Student: The target is a DUF1499 domain-containing protein from Halodesulfovibrio, possibly just one domain of it.

Its sequence is: MTSKDSNYTATTLDKTMEVDTSDSVLSPCPVSPNCVCSKLPQEDSHYVEPLVPKASTLAVFPKLVEYVQQLPKAELEEKASHYVRVSIRSMFLGFTDDLELFFAGDKIHVRSASRTGWYDFGVNRRRVESIRRYMENELDR

The starting design is a 68-residue minibinder: MPPLSEREVIRIVLRVAAANGVDSEQLRAIARIWLYNFNGEPERYEAALASLSDDDRRQYERLMRELA

The two are predicted to dock like this:
Amino acid sequence: MTSKDSNYTATTLDKTMEVDTSDSVLSPCPVSPNCVCSKLPQEDSHYVEPLVPKASTLAVFPKLVEYVQQLPKAELEEKASHYVRVSIRSMFLGFTDDLELFFAGDKIHVRSASRTGWYDFGVNRRRVESIRRYMENELDR
Amino acid sequence: MPPLSEREVIRIVLRVAAANGVDSEQLRAIARIWLYNFNGEPERYEAALASLSDDDRRQYERLMRELA
């Protein structure tokens, strides 16, 4: 992750922290249905709600970063102060999914998408909802 | 990611089918459907899936859920 010449600004966060090398932190979804992302309009079929804890989002985000790294078959691909990407693999199916979290101050944006194929049988959406439930049940205290 | 060859798909499907009890005649159909999905060919996928009986389609869907 490499900072551009400007820091991404959230007035309550450390403005000197380096932001991802990408000006767009989460890419939009392709046309295929095997992608969900919270940085899309709500009417988009790929839309999923961002993760919004009742507790401090700043306090919850690092705990979520640790949690997603512990998911079965998860491998850390990239980690920065406000961003994490893990890949999640199936040995027998040959699919690899990317799960991304981005801290945006009052919410945590999420993207879960398969690298290959067309249909994911709802796996990416279910993964995000499972993470949401974990956050609500275990981290919102 | 490059497309998997038919031989590679068959090998993967055979390994999974042995774990799930799918007979050999169903394996080629399932492998073809899986390959069309994996390679992003939705029209071929839908046509192949529609040619299955309701029971075979349900078994395919169960297998895909177990692999996910």
């Amino acid at each position: 992750m490499t900072s551009k010449d400007s820091n991404y600004t959230a007035t309550t966060l450390d403005k000197t922290m380096e932001v991802d090398t990408s000006d767009s932190v989460l890419s939009p979804c392709p046309v295929s249905p095997n992608c969900v992302c919270s940085k899309l309009p709500q009417e988009d079929s790929h839309y999923v709600e961002p993760l919004v804890p009742k507790a401090s989002t700043l306090a919850v985000f690092p705990k979520l970063v640790e949690y997603v790294q512990q998911l079965p078959k998860a491998e850390l691909e990239e980690k920065a102060s406000h961003y994490v990407r893990v890949s999640i693999r199936s040995m027998f199916l040959g699919f690899t999914d990317d799960l991304e979290l981005f801290f945006a101050g009052d919410k945590i944006h999420v993207r879960s998408a398969s690298r290959t194929g067309w249909y994911d049988f709802g796996v990416n959406r279910r993964r995000v909802e499972s993470i949401r439930r974990y956050m609500e049940n275990e981290l919102d205290r | 990611m490059p497309p998997l060859s038919e031989r590679e798909v068959i090998r993967i499907v055979l390994r999974v089918a042995a774990a799930n009890g799918v007979d050999s005649e169903q394996l080629r159909a399932i492998a073809r459907i899986w390959l069309y999905n994996f390679n992003g060919e939705p029209e071929r996928y839908e046509a192949a899936l529609a040619s299955l009986s309701d029971d075979d389609r349900r078994q395919y869907e169960r297998l895909m859920r177990e692999l996910a």

What is the site like?

Tutor: It is largely made of loops, with some strand and helix. One target stretch includes the hydrophobic F92, L93 and F95. Another carries the aromatic W118, Y119 and F121, followed by V123 and R126. All structures and binding changes here are computed rather than measured, and reflect how a structure prediction model rates each variant's interface.

Student: What does N37K/A68T do to the binder?

Tutor: Predicted affinity falls. The edits put a positive charge in helix 2 and a small polar residue at the tail. Neither this variant nor the start can be placed reliably on the target, so contacts offer no explanation. The start remains the current lead.

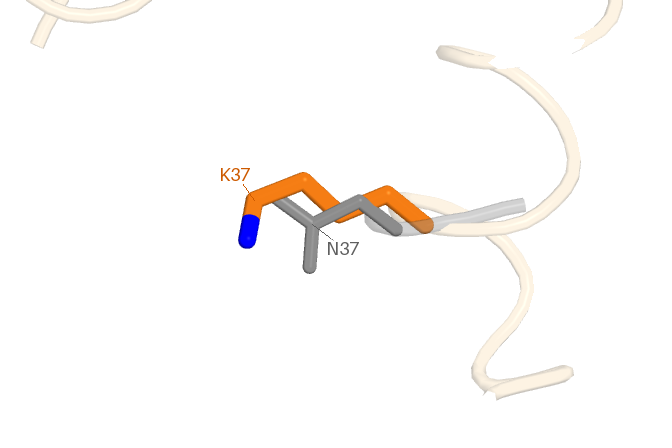
N37K is shown with the old binder laid onto the new pose, the old side chain gray and the new orange; target residues, blue in close-ups, are too distant to draw. These views use one predicted model apiece and draw its polar contacts as dashes; the description keeps to bonds found in a majority of the models.

Student: And Y60H/M64F, in helix 4?

Tutor: Predicted binding is about the same. One ring becomes smaller and a flexible methionine becomes aromatic, but the binder's placement stays uncertain. Neither edit is kept.

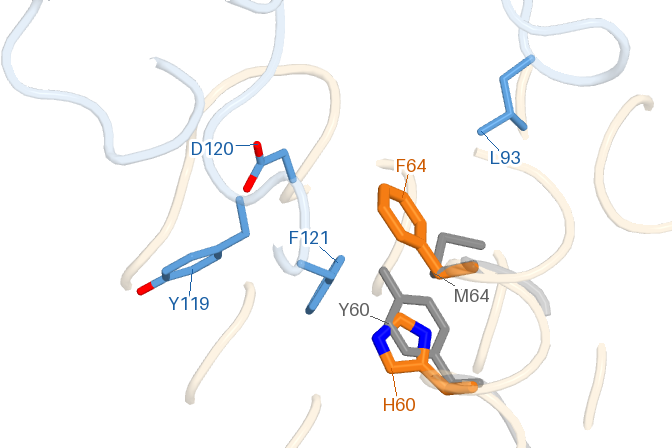
Y60H/M64F is shown with target L93, Y119, D120 and F121.

Student: What about P42G/A68V?

Tutor: Predicted affinity rises, and this becomes the current lead, now with a well-defined position on the target. G42 in helix 3 only grazes target W118, while V68 at the tail nestles against target F95, F121 and V123. Valine's larger, branched side chain plausibly suits that hydrophobic patch, although the glycine could contribute too.

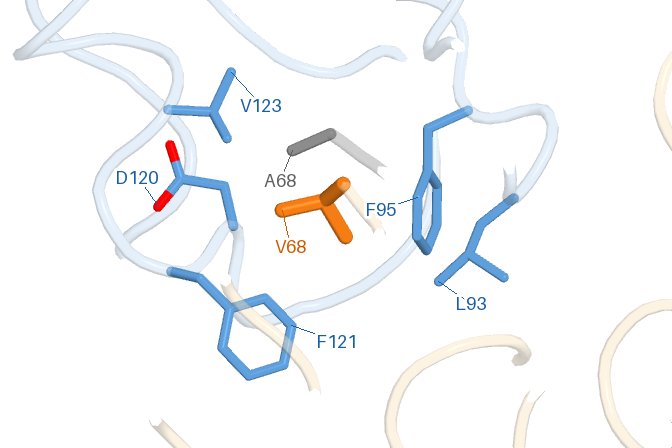
A68V is shown among target L93, F95, D120, F121 and V123.

Student: Building on that, how does Y45V/E46F fare?

Tutor: It is computed to be strongly unfavorable. In helix 3 of the current lead, Y45 lies against target W118 and Y119, and E46 hydrogen-bonds to target W118. Valine lacks the broad ring, and phenylalanine cannot make that bond. Either loss might explain why the binder no longer docks convincingly.

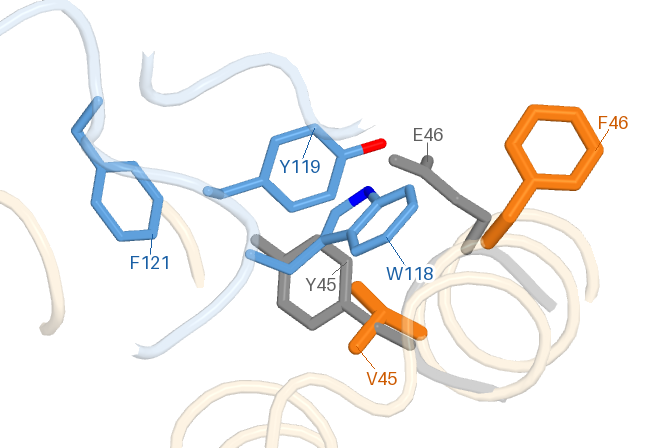
Y45V/E46F appears beside target W118, Y119 and F121.

Student: What happens with V22A/E46R/R65E?

Tutor: Predicted binding is weaker. Loop position 22 has no lasting contact either way. R46 gives up the hydrogen bond and merely brushes target W118. In helix 4, E65 removes a positive charge near target R126 and rests on target F121, but binder Y60 loses that same ring, and binder V68 loses target F95. These losses may outweigh any relief of repulsion.

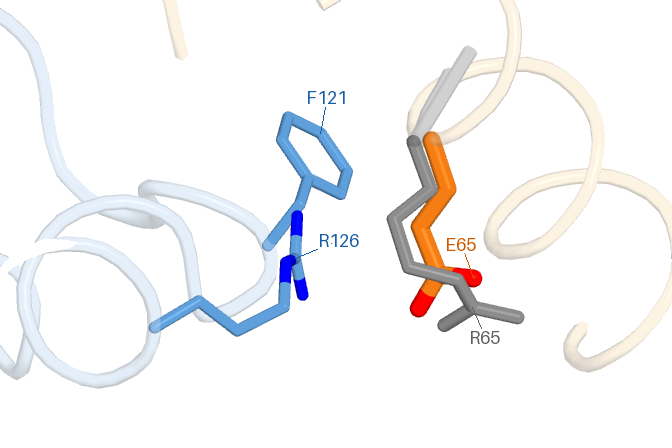
R65E is shown with target F121 and R126.

Student: And M64I/L67E?

Tutor: That pair is expected to hurt, and the placement becomes uncertain. In helix 4, M64 sits against target F121, and L67 against target F92 and L93. A charged glutamate probably suits those greasy neighbors poorly, though isoleucine's branching may also disturb the fit.

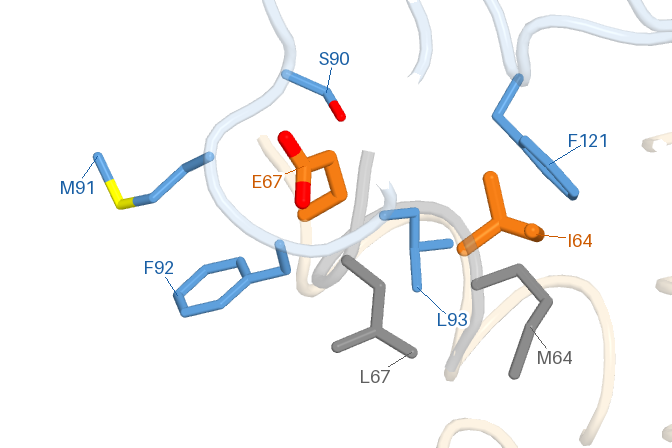
M64I/L67E is laid onto the earlier design's pose, near target F92, L93 and F121.

Student: What comes of P3S/Y45V/V68I?

Tutor: Predicted affinity falls, with no dependable bound arrangement. Binder P3, in the opening loop, only skims target R89 and G94. Likelier causes are losing the Y45 ring beside target W118 and Y119, or crowding the patch that binder V68 occupies.

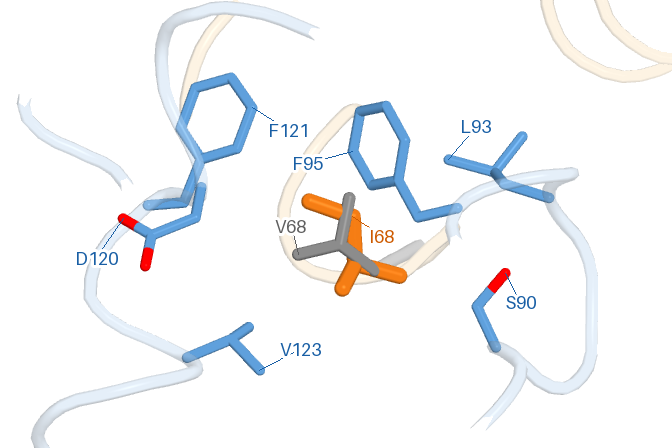
V68I is shown near target L93, F95, F121 and V123.

Student: How about M64Y/E66R/L67Y?

Tutor: These helix 4 edits are computed to be unfavorable. E66 has only a glancing contact with target F92, whereas M64 meets target F121 and L67 meets target F92 and L93. Tyrosines may be too bulky or polar there, but the variant's placement is too doubtful to tell.

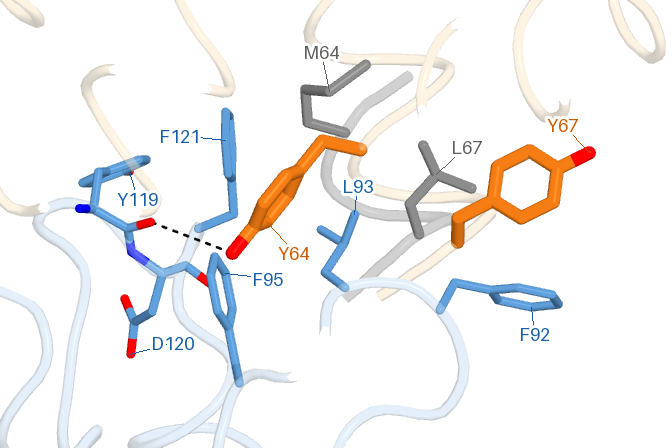
M64Y/L67Y appears with target F92, L93, F95 and F121.

Student: What does P2R/N37Y do?

Tutor: Predicted binding is much weaker, and no clear docking emerges. P2 in the opening loop hardly reaches target R89. Binder N37, however, makes a backbone-to-backbone hydrogen bond with target W118, bonds through its side chain to the backbone of target W118 and Y119, and leans on the latter. A large tyrosine probably cannot reproduce that compact amide's geometry.

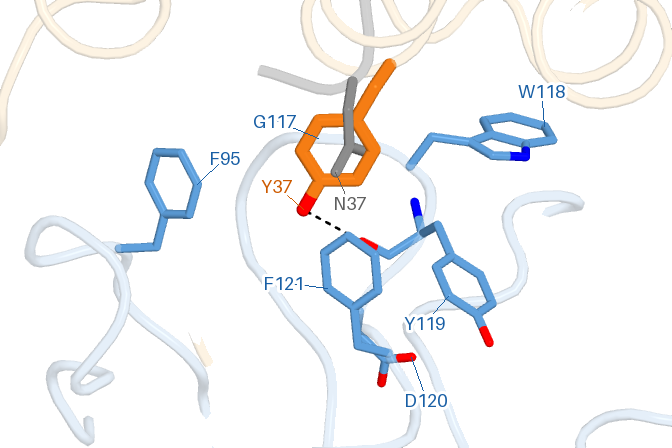
N37Y is shown beside target G117, W118, Y119 and F121.

Student: And the charge swap R44E/E46R?

Tutor: It is expected to hurt. Binder R44 in helix 3 makes no persistent target contact, so suspicion falls on E46R, since arginine cannot accept a hydrogen bond from target W118 as glutamate can. That remains an inference, as the variant has no trustworthy pose.

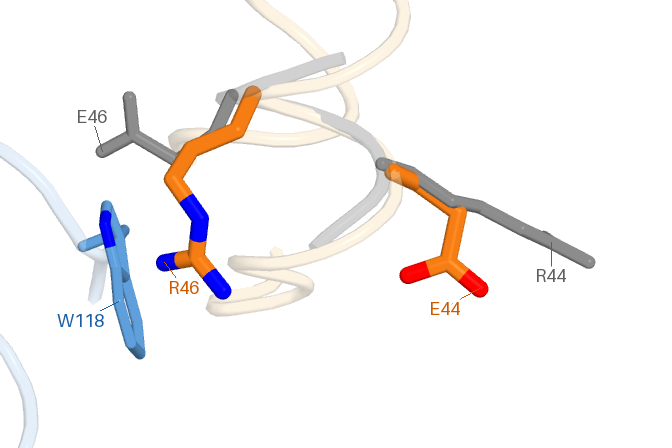
R44E/E46R is shown with target W118.

Student: What about N37D/E66K?

Tutor: Predicted affinity falls, and the docking is again unclear. Binder E66 is marginal, just brushing target F92. Aspartate at 37 keeps asparagine's size but adds charge and loses the hydrogen-bond donor, which may spoil the pairing with the target backbone at W118 and Y119.

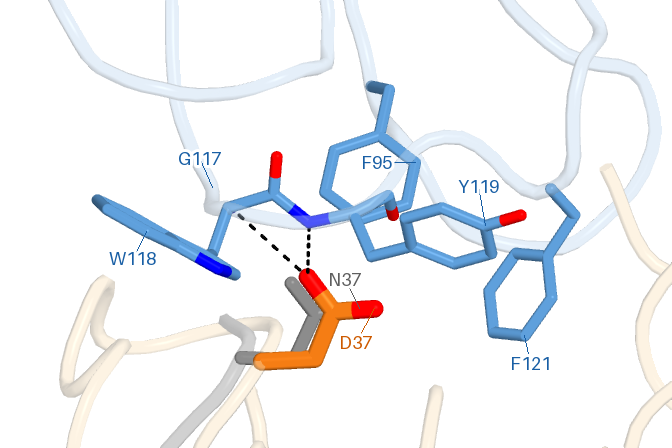
N37D appears near target G117, W118 and Y119.

Student: How does M1N/I12V/F38L compare?

Tutor: Predicted binding is far stronger, and all three edits join P42G/A68V in the current lead. In helix 2, F38 only skims target F95 and G117, whereas L38 settles against F95. Position 12 in helix 1 keeps its contact with target L93, position 1 loses a faint one with target R89, and binder N37 stops leaning on target Y119. A better-fitting leucine is an appealing explanation, but no edit is tested alone.

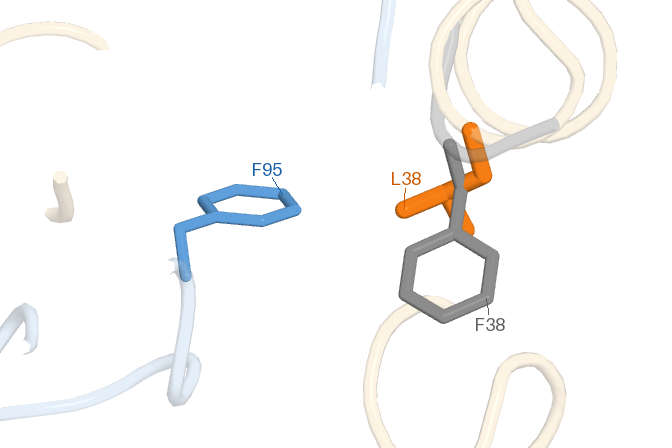
F38L is shown with target F95.

Student: From there, what does R28A/M64S/R65E give?

Tutor: Predicted affinity falls sharply. Position 28 in helix 2 has no stable target contact, and S64 still meets target F121. E65 loses the arginine's packing against target R126, along with the like-charge pairing. Elsewhere, binder W34 loses target F95 and binder L67 loses target L93, although binder N37 regains its packing on target Y119. The hydrophobic interface seems to loosen, with no single edit clearly responsible.

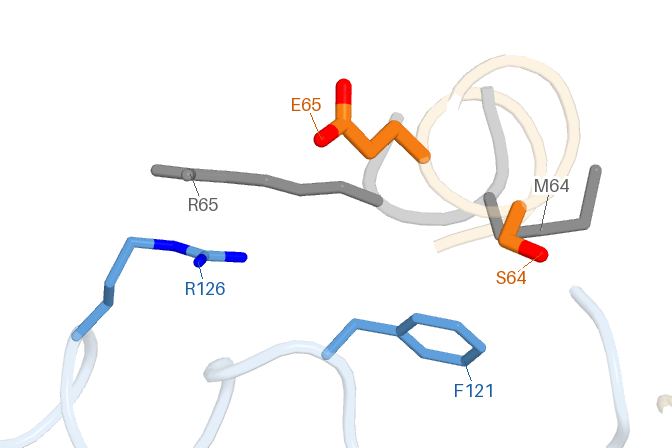
M64S/R65E is shown beside target F121 and R126.

Student: And Y60F/M64S?

Tutor: This pair is computed to be favorable, and both edits enter the current lead. Both helix 4 positions touch target F121 before and after, so the contacts alone don't explain the gain. Dropping tyrosine's hydroxyl may suit that nonpolar ring. M64S also occurs in the previous variant, so it evidently doesn't decide the outcome by itself.

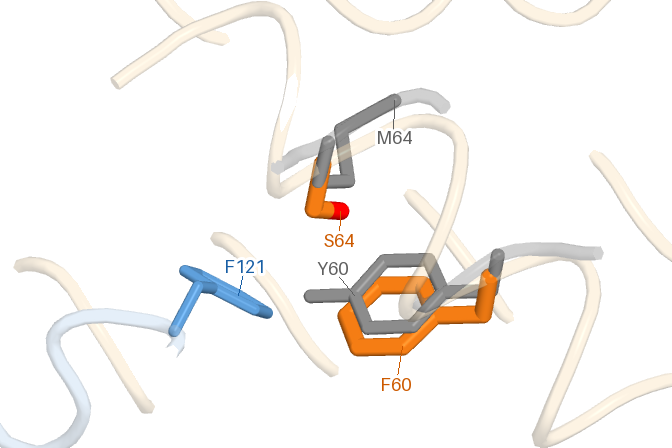
Y60F/M64S appears with target F121.

Student: What is the effect of V22A/R65E?

Tutor: Predicted affinity is essentially unchanged, so the current lead stays. Position 22 still makes no lasting contact. R65 lies against target R126 despite their shared charge, while E65 only grazes target F121 and R126. Lost packing may offset the reduced repulsion.

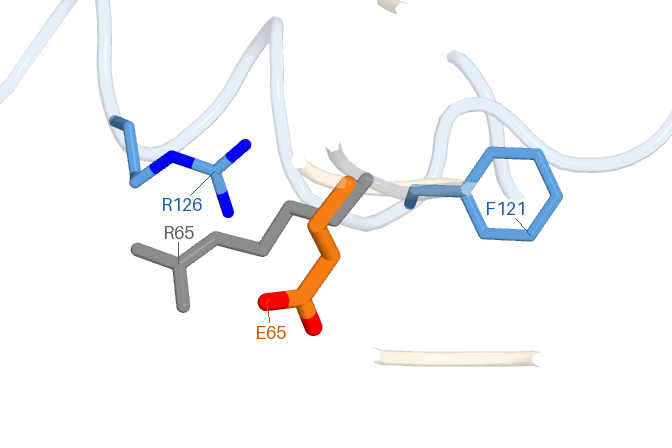
R65E is shown near target F121 and R126.

Student: What about P3K/E46K/E61R?

Tutor: It is expected to hurt badly. K3 loses a faint touch on target G94, and position 61 in helix 4 trades a light contact with target F121 for one with target Y119. The clearest loss, and the likeliest cause, is the hydrogen bond from binder E46 to target W118, which lysine does not replace.

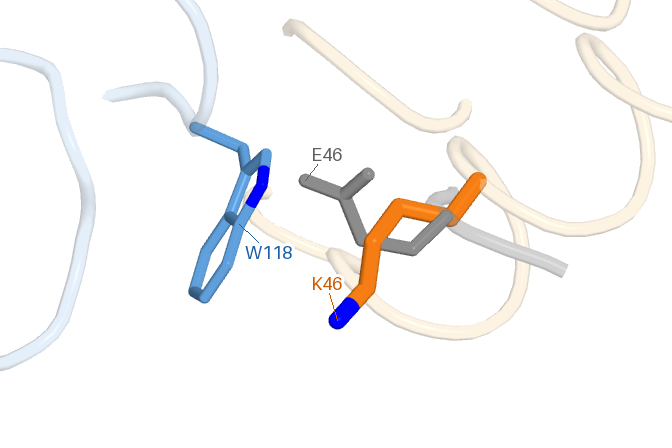
E46K is shown with target W118.

Student: And E46R/R65E?

Tutor: Predicted binding is much weaker. R46 just brushes target W118 without the hydrogen bond, and E65 loses contact with target R126. Because R65E makes little difference alongside V22A on this same lead, E46R is probably the main cause.

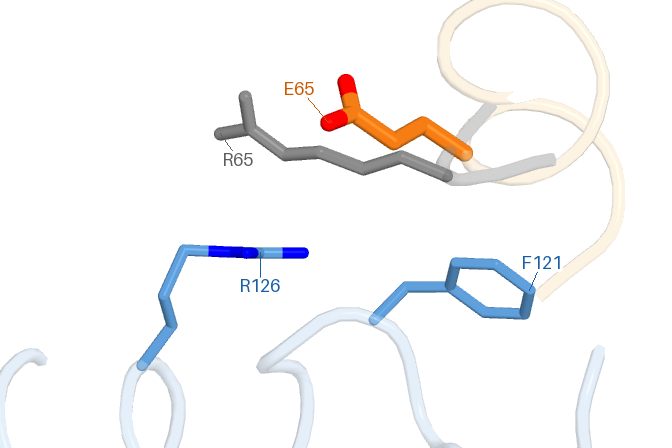
R65E appears alongside target F121 and R126.

Student: How does R11E/E43P fare?

Tutor: Predicted affinity holds about level, and the edits are not kept. Position 11 in helix 1 and position 43 in helix 3 make no sustained target contact before or after, which may be why such different side chains are tolerated.

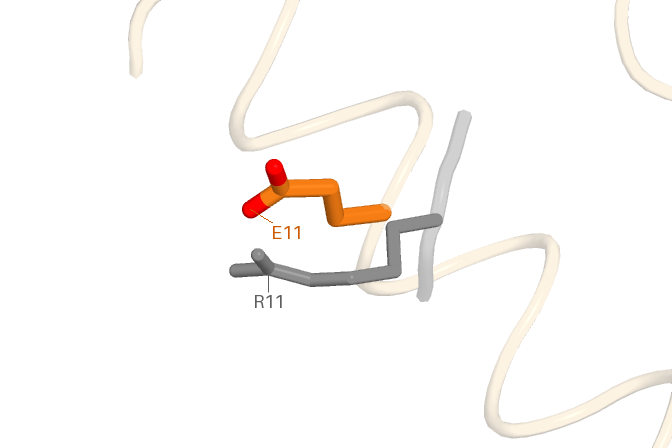
R11E is shown with no target residue close enough to draw.

Student: Which design is best overall?

Tutor: The one carrying M1N/I12V/F38L/P42G/Y60F/M64S/A68V. Its predicted binding is far stronger than the start's, and its interface is modelled with confidence.

Its sequence is: NPPLSEREVIRVVLRVAAANGVDSEQLRAIARIWLYNLNGEGERYEAALASLSDDDRRQFERLSRELV

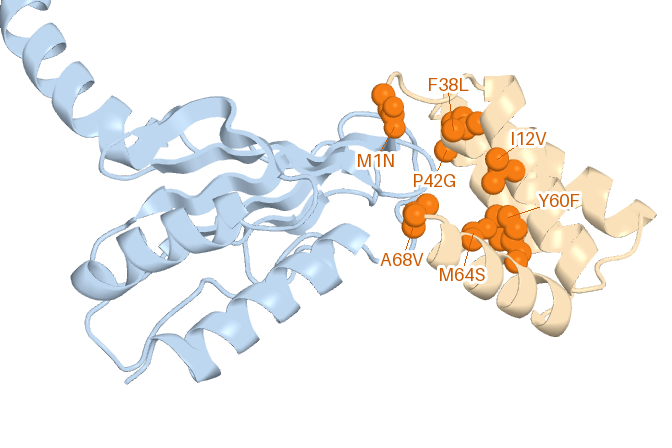
The whole final complex is shown with the target pale blue, the binder pale orange and side chains that differ from the start as orange spheres.

Student: So what does this target want from a binder?

Tutor: The predictions favor hydrophobic cover with precise polar contacts beside it. Binder L4, V9, V12 and L67 gather around target L93, and binder W34 spans target L93, F95 and F121. Medium-sized aliphatic residues seem to suit binder positions 38 and 68, with leucine on target F95 and valine on target F95, F121 and V123. Binder F60 and the small S64 also meet target F121.

At target W118 and Y119, the predictions favor the binder's asparagine at 37 for bonding to the backbone, an aromatic ring at 45, and glutamate at 46 as a hydrogen-bond acceptor.

They disfavor variants that replace those three residues, including every one with a positive charge at 46, and variants with glutamate or tyrosine at 67. Reversing binder R65's charge to complement target R126 shows no predicted benefit. Since every variant combines edits, each single-position preference remains an inference.